Biochemist: How does a nanobody grip a surface where greasy leucines and prolines lie among charged side chains and backbone groups that need polar partners? The target is a bacterial molybdopterin synthase sulfur carrier subunit.

Target sequence: MPRVFIPPLLRTLTGGRDIIDVAGQTVAEILVELDRQFPGIQSRLVEGDRLKPGLSVGIGTKVAARGLSSKVGPDDEVHFLPAIGGG

Starting nanobody: EVQLVESGGGLVQPGGSLRLSCAASGFTFSDYNMYWVRQAPGKGLEWVSEIMDSGYPIKYPDSVKGRFTISRDNAKNTLYLQMNSLRPEDTAVYYCAKESDDPERLGDIYRGQGTLVTVSS

Computed backbone of the complex, before any changes:
């Protein structure tokens, strides 16, 4: 199963857990399943059909260019990054 | 007030090494994921490294994996970047960055003034 790394600010929603194994083949599916297990967490990461403004998702060593539609393999690590846009 | 002060930049030849430091203050350093990002001349910001609040796991993009090592010392409120096998394309201003304090603004970052790294013959 994909391994999701929970941002520190959201760990109150996961009972303090920092890494959750979550089924799904896309980022969107993973976040739906994550929210099923931990209600409210999807709304902190997603706005409408996209990640929240200023937020990117990483899959292993890559920033996922397709965002929520990005495919995720069974051994992939999913993490969240600031969307780095100018300072 | 959050403060991040980068140091250790300079001029180095290709294949050389540098170690960057970032002194952090104004927040509980051990509670936050930390990042290095860089900006090459005329380019946008690029993610360089990520380290979890506990010190693991660590993430790198392919462009630097195997050459750069991020670390943190939570007791000293300091973030580090060891850069080996430097290439001209690593030339950039390097910024230490802290994730947002506000769960409604995930994705926002705080960053320092940066330290310039120049890799040139």
């Amino acid at each position: 199963m994909p391994r999701v790394f929970i941002p520190p600010l959201l760990r109150t929603l996961t009972g303090g857990r920092d890494i959750i194994d979550v089924a799904g083949q896309t980022v969107a599916e993973i976040l739906v399943e994550l929210d099923r297990q931990f209600p409210g967490i999807q709304s902190r990461l997603v706005e409408g059909d996209r990640l929240k403004p200023g937020l990117s998702v990483g899959i292993g060593t890559k920033v996922a260019a397709r965002g929520l539609s990005s495919k995720v393999g069974p051994d992939d690590e999913v993490h969240f990054l600031p969307a780095i846009g100018g300072g | 007030e959050v403060q991040l002060v980068e140091s250790g930049g300079g001029l180095v030849q290709p294949g050389g090494s540098l170690r960057l430091s970032c002194a952090a203050s104004g927040f509980t350093f051990s509670d936050y994921n930390m990042y290095w990002v860089r900006q090459a001349p005329g380019k946008g910001l690029e993610w360089v490294s990520e380290i979890m609040d506990s010190g693991y796991p660590i993430k790198y993009p392919d462009s630097v994996k195997g050459r750069f090592t991020i670390s943190r010392d939570n007791a000293k409120n300091t973030l580090y970047l060891q850069m080996n096998s430097l290439r001209p394309e690593d030339t950039a201003v390097y910024y230490c960055a802290k994730e947002s304090d506000d769960p409604e603004r995930l994705g926002d970052i705080y960053r320092g003034q940066g330290t310039l790294v120049t890799v040139s013959s």

Structural biologist: Every structure and binding effect here is computed rather than measured. Numbering runs sequentially along each chain, without an antibody scheme. Edits are always in the nanobody, and each candidate is compared with the parent, the best design so far.

Biochemist: What does Y35L+E99Q+L106S do?

Structural biologist: Tyr35 in CDR1 rests against target Leu81 and Pro82. In CDR3, Glu99 meets target Pro8, and Leu106 meets target Leu9 and Leu10. The candidate underperforms in silico. No reliable complex emerges, perhaps because smaller side chains at 35 and 106 leave nonpolar surface uncovered.

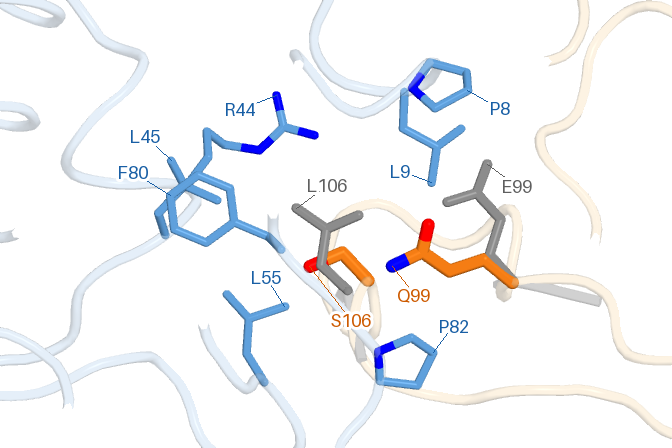
L106S and E99Q, with old side chains gray and new ones orange, near target Pro8, Leu9 and Leu55 in blue. The close-ups each come from a single predicted structure, whose polar contacts are dashed; the description keeps to bonds found in a majority of the models.

Biochemist: And D31L+Y35W+P57S?

Structural biologist: Asp31 in CDR1 grazes target Pro8, Tyr35 covers target Leu81 and Pro82, and Pro57 in CDR2 meets target Phe5. This candidate outperforms the start in silico and becomes the parent. Leu31 and Ser57 keep those partners, while Trp35 keeps only Pro82. Binder Gly107 gains a backbone hydrogen bond to target Ala83, which may offset lost packing against target Val63 and Pro8. No single edit can take the credit.

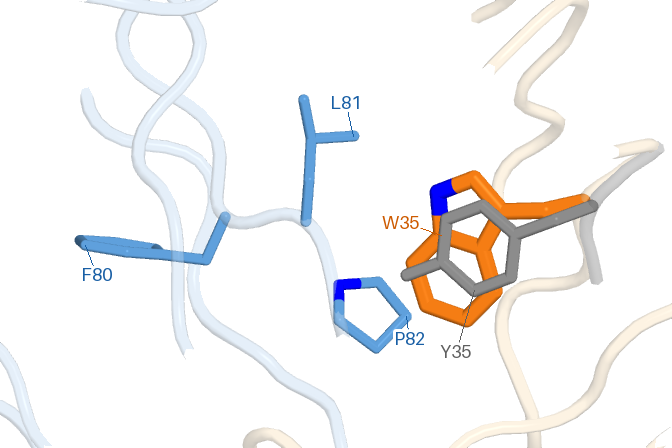
Y35W beside target Phe80, Leu81 and Pro82.

Biochemist: What about E99L+D102F+I109F, all in CDR3?

Structural biologist: Glu99 skims target Pro7 through Leu9, Asp102 brushes that leucine, and Ile109 leans on target Pro82. The combination is predicted to weaken binding greatly. Its placement is uncertain; exchanging two charges for hydrophobic groups may reshape the loop.

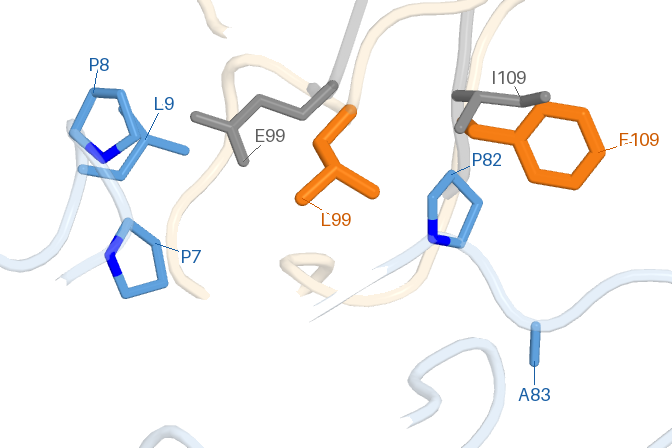
E99L and I109F near target Pro7, Pro8 and Pro82.

Biochemist: How does E50H+D101V fare?

Structural biologist: Glu50 in CDR2 hydrogen-bonds to target His79, while Asp101 hardly reaches target Leu9. I expect a much weaker binder. There is no dependable geometry, but histidine may be a poor replacement for a carboxylate as that hydrogen-bond partner.

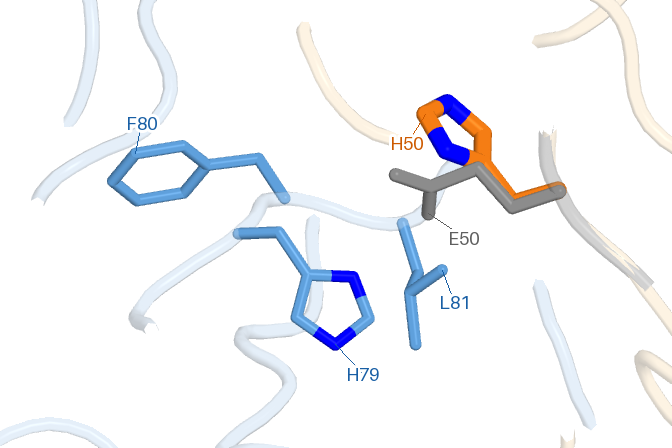
E50H overlaid on the parent's pose, near target His79 and Leu81.

Biochemist: Suppose the edits are L31Y+D53F.

Structural biologist: Leu31 lightly contacts target Pro8, and Asp53 in CDR2 forms a salt bridge with target Arg11. The pair underperforms badly in silico, with no settled binding mode. Phenylalanine cannot balance arginine's charge, which plausibly contributes.

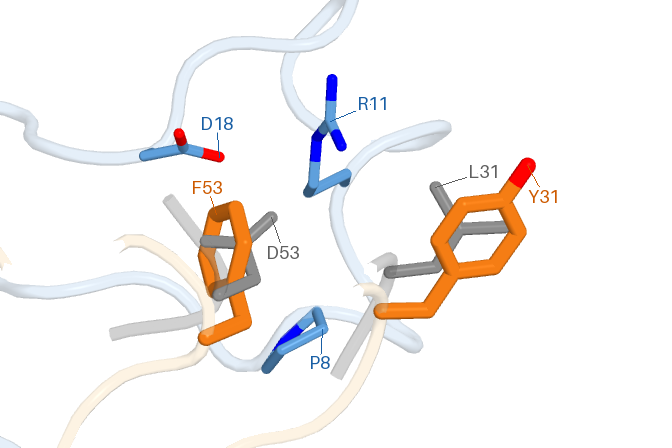
D53F and L31Y near target Pro8, Arg11 and Asp18.

Biochemist: What happens with L106W+I109D?

Structural biologist: Leu106 lies against target Leu9 and Leu10, and Ile109 against target Pro82. Predicted binding weakens sharply. The new contacts are unresolved, though tryptophan may be too large, and burying aspartate against proline would cost it favorable interactions with water.

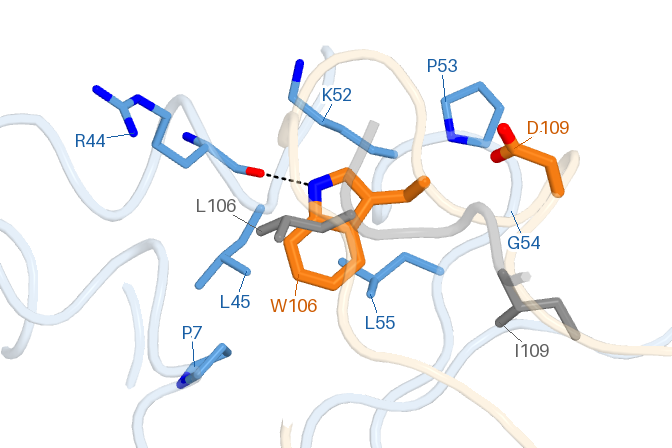
L106W and I109D near target Arg44, Leu45 and Leu55.

Biochemist: And S100E+D101S+L106F?

Structural biologist: Ser100 and Asp101 sit at the fringe of target Leu9, which Leu106 contacts more fully. This is expected to be a far weaker binder. It cannot be placed reliably; a rigid ring may fit the target's leucines less well than a branched side chain does.

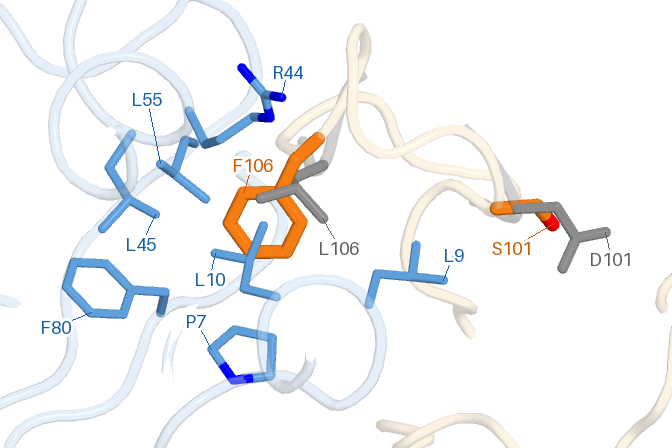
L106F and D101S near target Leu9, Leu10 and Leu55.

Biochemist: What comes of E99R+G107A?

Structural biologist: Glu99 grazes target Pro7 through Leu9, and Gly107 makes the backbone bond to target Ala83. In silico, the candidate underperforms by a wide margin and yields no trustworthy structure. Even a methyl group might hinder that close backbone approach, although the charge reversal could also be responsible.

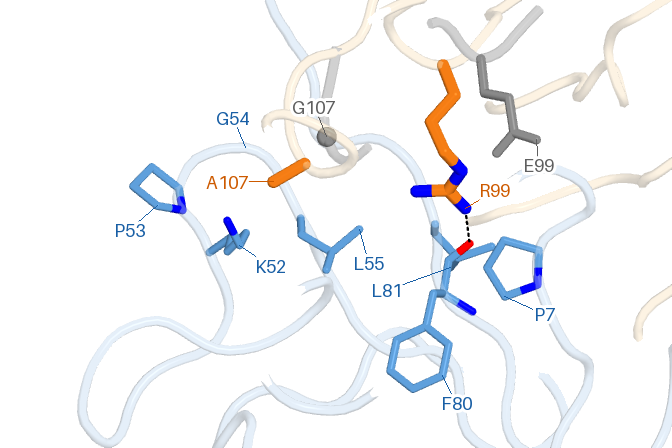
G107A and E99R near target Pro7, Gly54 and Leu55.

Biochemist: And E99D+G107L, at the same positions?

Structural biologist: The same glancing contacts and backbone bond are involved. These edits are predicted to weaken binding severely, leaving the arrangement undefined. The negative charge survives here, so suspicion leans toward losing glycine, though shortening the acid may matter too.

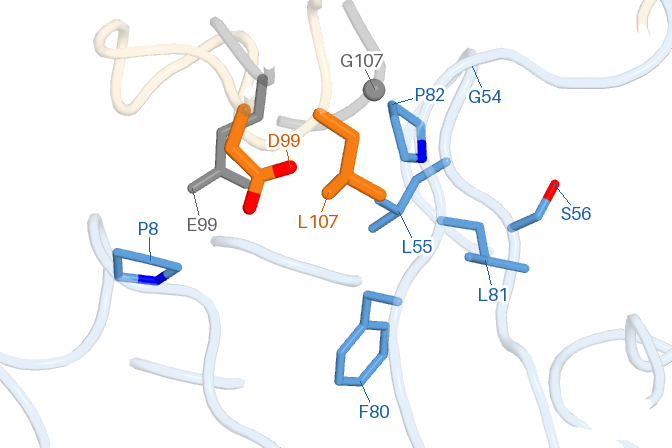
G107L and E99D overlaid on the parent's pose, near target Pro8, Leu55 and Pro82.

Biochemist: Where does M52D+S57L+P103F land?

Structural biologist: Met52 in CDR2 brushes target Phe5, Arg11 and Asp18. Ser57 meets target Phe5, and Pro103 in CDR3 meets target Leu9. The candidate heavily underperforms in silico. Without a credible complex, I can only suggest repulsion from target Asp18 or a loop loosened by losing proline.

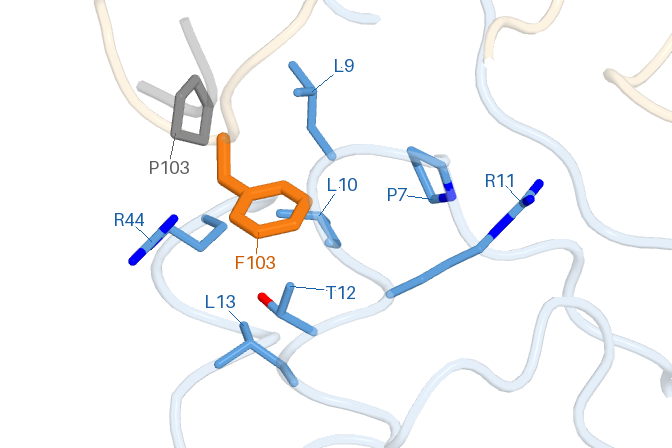
P103F overlaid on the parent's pose, near target Leu9, Leu10 and Arg44.

Biochemist: What about W35Y+M52F?

Structural biologist: Trp35 rests on target Pro82, and Met52 has those light contacts around target Phe5. A much weaker binder is expected. Tyr35 retains the proline contact, and Phe52 reaches target Phe5 and His79. However, binder Trp47 and Glu50 lose their packing against that histidine, and binder Lys59 leaves target Phe5. The new ring at 52 may displace its neighbors, outweighing contacts gained with target Val63 and Ile84.

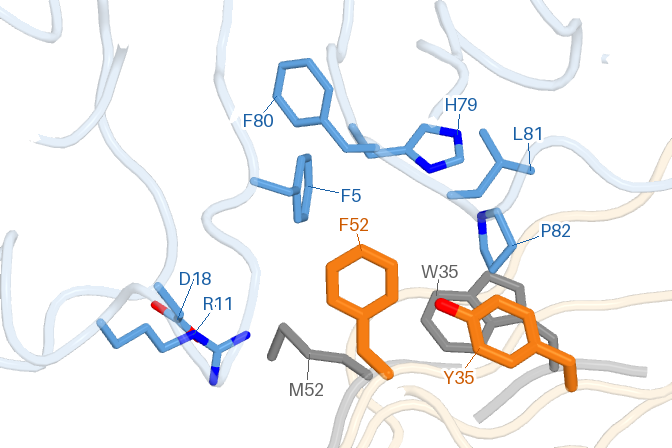
W35Y and M52F near target Phe5, His79 and Pro82.

Biochemist: How about S57Y+E104Y+G107I?

Structural biologist: Ser57 touches target Phe5, Glu104 in CDR3 pairs with target Arg44, and Gly107 bonds to target Ala83. Together the edits are predicted to weaken binding greatly. No clear orientation emerges; removing a salt bridge and crowding the backbone are both plausible causes.

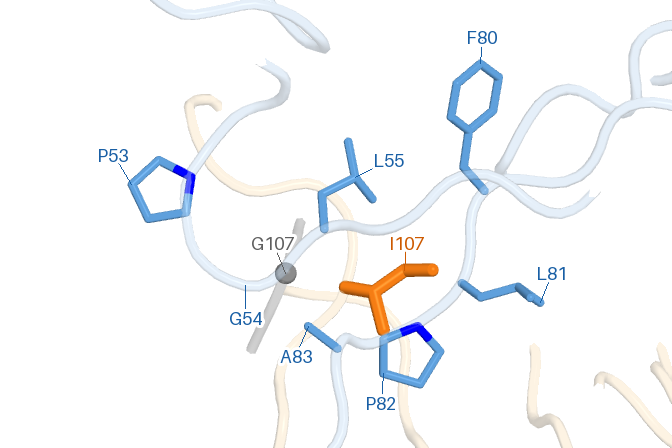
G107I near target Leu55, Pro82 and Ala83.

Biochemist: And M52Y+E99I+G107L?

Structural biologist: Met52 skims target Phe5, Arg11 and Asp18, Glu99 skims target Pro7 through Leu9, and Gly107 holds target Ala83. This underperforms severely in silico, with its contacts undetermined. Every replacement of Gly107 has fared similarly, suggesting little room there, but each comes with other edits.

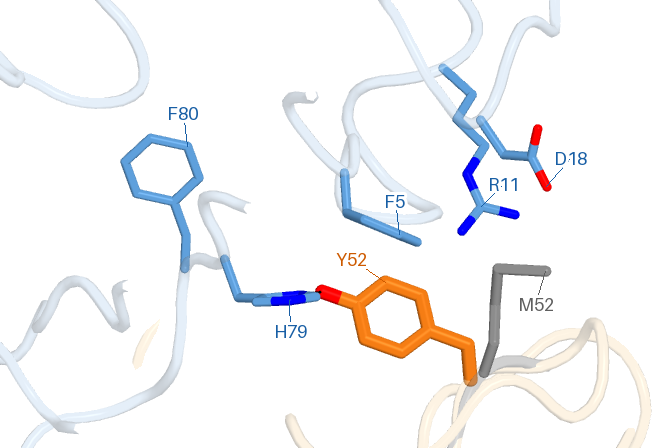
M52Y near target Phe5, Arg11 and Asp18.

Biochemist: What does M52H+D53Y+L106F give?

Structural biologist: Besides Met52's light contacts, it involves Asp53's bridge to target Arg11 and Leu106's fit against target Leu9 and Leu10. Expect a far weaker binder. The complex is too uncertain to interpret, though losing the salt bridge is again a possible cost.

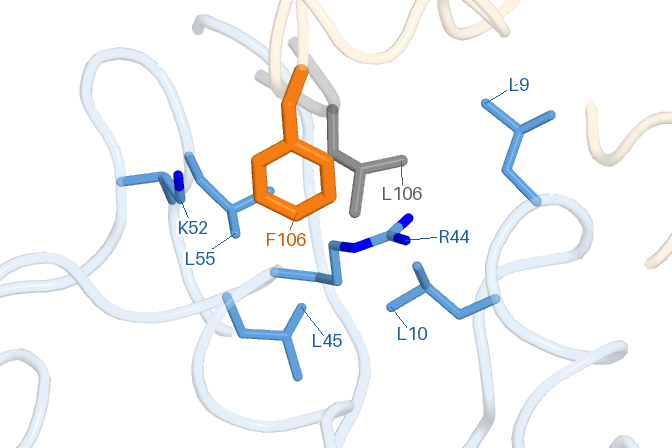
L106F overlaid on the parent's pose, near target Leu9, Leu10 and Arg44.

Biochemist: What happens with L31N+I109L?

Structural biologist: Leu31 just reaches target Pro8, and Ile109 sits against target Pro82. The pair is predicted to strengthen binding, and both edits pass into the new parent. Asn31 stays peripheral, Leu109 contacts target Pro82 and Ala83, and binder Glu104 settles against target Arg44. Leucine's different branching may fit better while staying nonpolar, but its effect is not isolated.

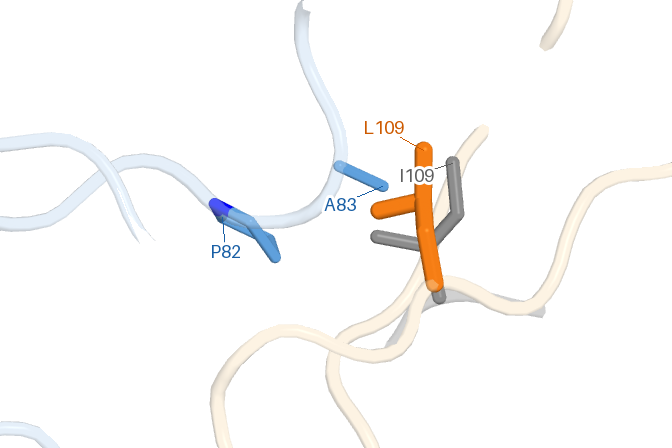
I109L beside target Pro82 and Ala83.

Biochemist: And K59S+D102A?

Structural biologist: Lys59 in CDR2 lies along target Phe5, Glu77 and His79, forming a salt bridge with the glutamate. Asp102 grazes target Leu9. The candidate greatly underperforms the new parent in silico. Ser59 only brushes target Thr61, and Ala102 remains marginal. Binder Tyr56 picks up target Phe5 and Glu77, while binder Trp47 trades target Thr61 and His79 for Pro82. That rearrangement probably cannot replace lysine's reach and charge.

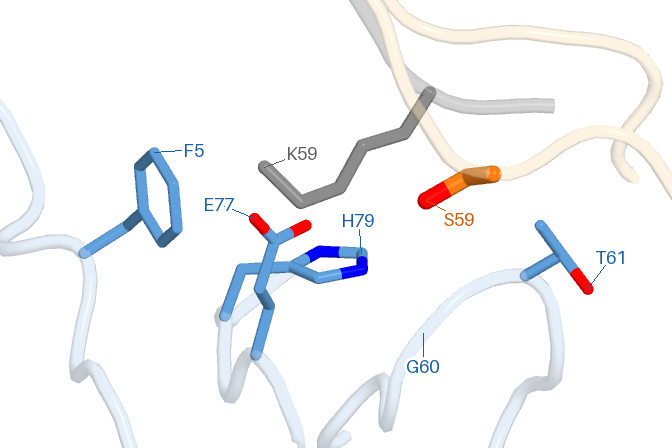
K59S near target Phe5, Thr61, Glu77 and His79.

Biochemist: How does N33I+M52D do?

Structural biologist: Asn33 in CDR1 meets target Pro8, and Met52 now rests against target Asp18. Binding is predicted to weaken drastically, and no convincing complex appears. As before, aspartate at 52 could put two negative charges together.

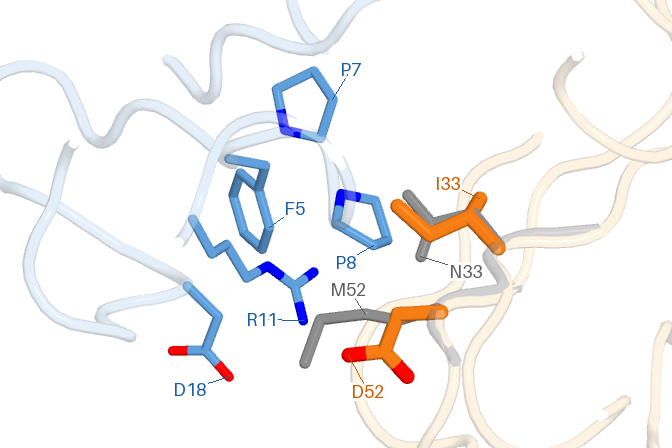
N33I and M52D overlaid on the parent's pose, near target Pro8 and Asp18.

Biochemist: What about W35Y+S57P?

Structural biologist: Both restore starting residues, where Trp35 touches target Pro82 and Ser57 touches target Phe5. The result is expected to be a much weaker binder. Tyr35 covers target Leu81 and Pro82, and Pro57 keeps target Phe5, so local contacts do not explain it. Elsewhere, binder Asp62 loses its salt bridge to target Lys62, and packing against target Ile19 and Arg44 lapses, suggesting a shifted interface.

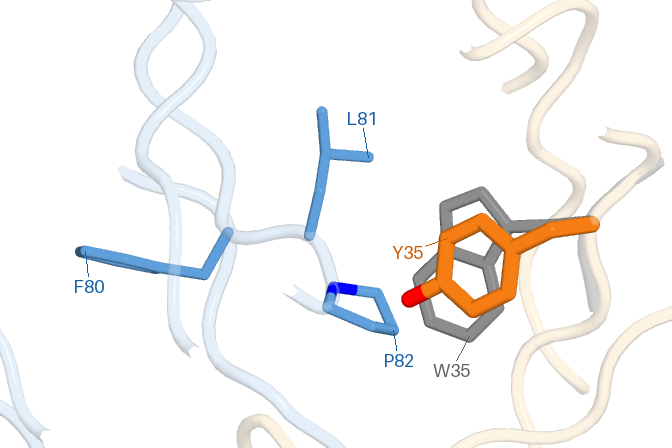
W35Y beside target Phe80, Leu81 and Pro82.

Biochemist: And W35Y+S100G?

Structural biologist: Trp35 again starts on target Pro82, while Ser100 skims target Leu9. This candidate outperforms the parent in silico, and both edits are kept. Tyr35 contacts target Leu81 and Pro82 and hydrogen-bonds to the backbone of target Phe80. Gly100 remains peripheral, and binder Leu106 gains target Arg44. Glycine may let CDR3 adjust in a way that suits tyrosine. Since W35Y also appears in much poorer candidates, its value seems to depend on the accompanying edit.

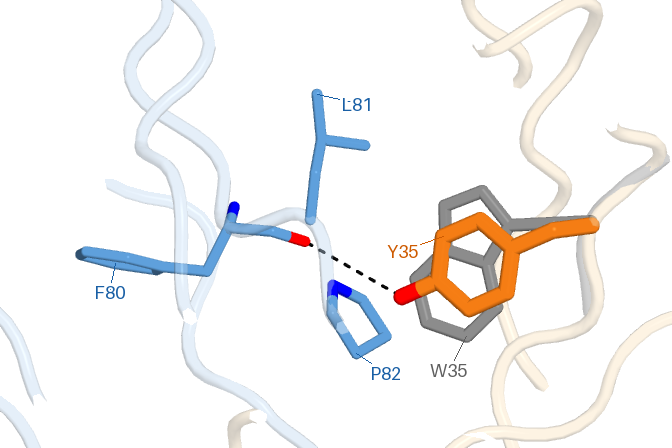
W35Y with target Phe80, Leu81 and Pro82.

Biochemist: Which design comes out best overall?

Structural biologist: That last candidate, which is expected to be a far stronger binder than the start. Its net edits are D31N+P57S+S100G+I109L, with position 35 back at tyrosine.

Final sequence: EVQLVESGGGLVQPGGSLRLSCAASGFTFSNYNMYWVRQAPGKGLEWVSEIMDSGYSIKYPDSVKGRFTISRDNAKNTLYLQMNSLRPEDTAVYYCAKEGDDPERLGDLYRGQGTLVTVSS

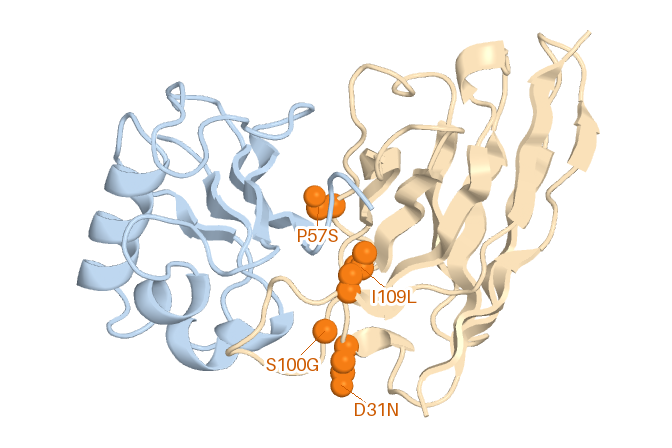
The final complex, with the target pale blue, the binder pale orange and side chains differing from the start as orange spheres.

Biochemist: So what does this target want from a binder?

Structural biologist: The predictions favor closely fitted nonpolar contacts. Binder Leu106 and Pro103 cover the patch around target Leu9, Leu109 and an aromatic residue at 35 meet target Pro82, and framework Trp47 lies against target His79 and Leu81. They also favor matched polar partners: binder Asp53, Lys59, Asp62 and Glu104 pair with target Arg11, Glu77, Lys62 and Arg44, respectively, while binder Glu50 hydrogen-bonds to target His79.

Small binder residues have a place too, with glycine at 107 for the backbone bond and, more tentatively, serine at 57 and glycine at 100. The predictions argue against removing the charge pairs, giving 107 a side chain, putting rings at 52 or 106, or placing an acid near target Asp18. Because every candidate combines edits, these preferences for individual positions remain inferences.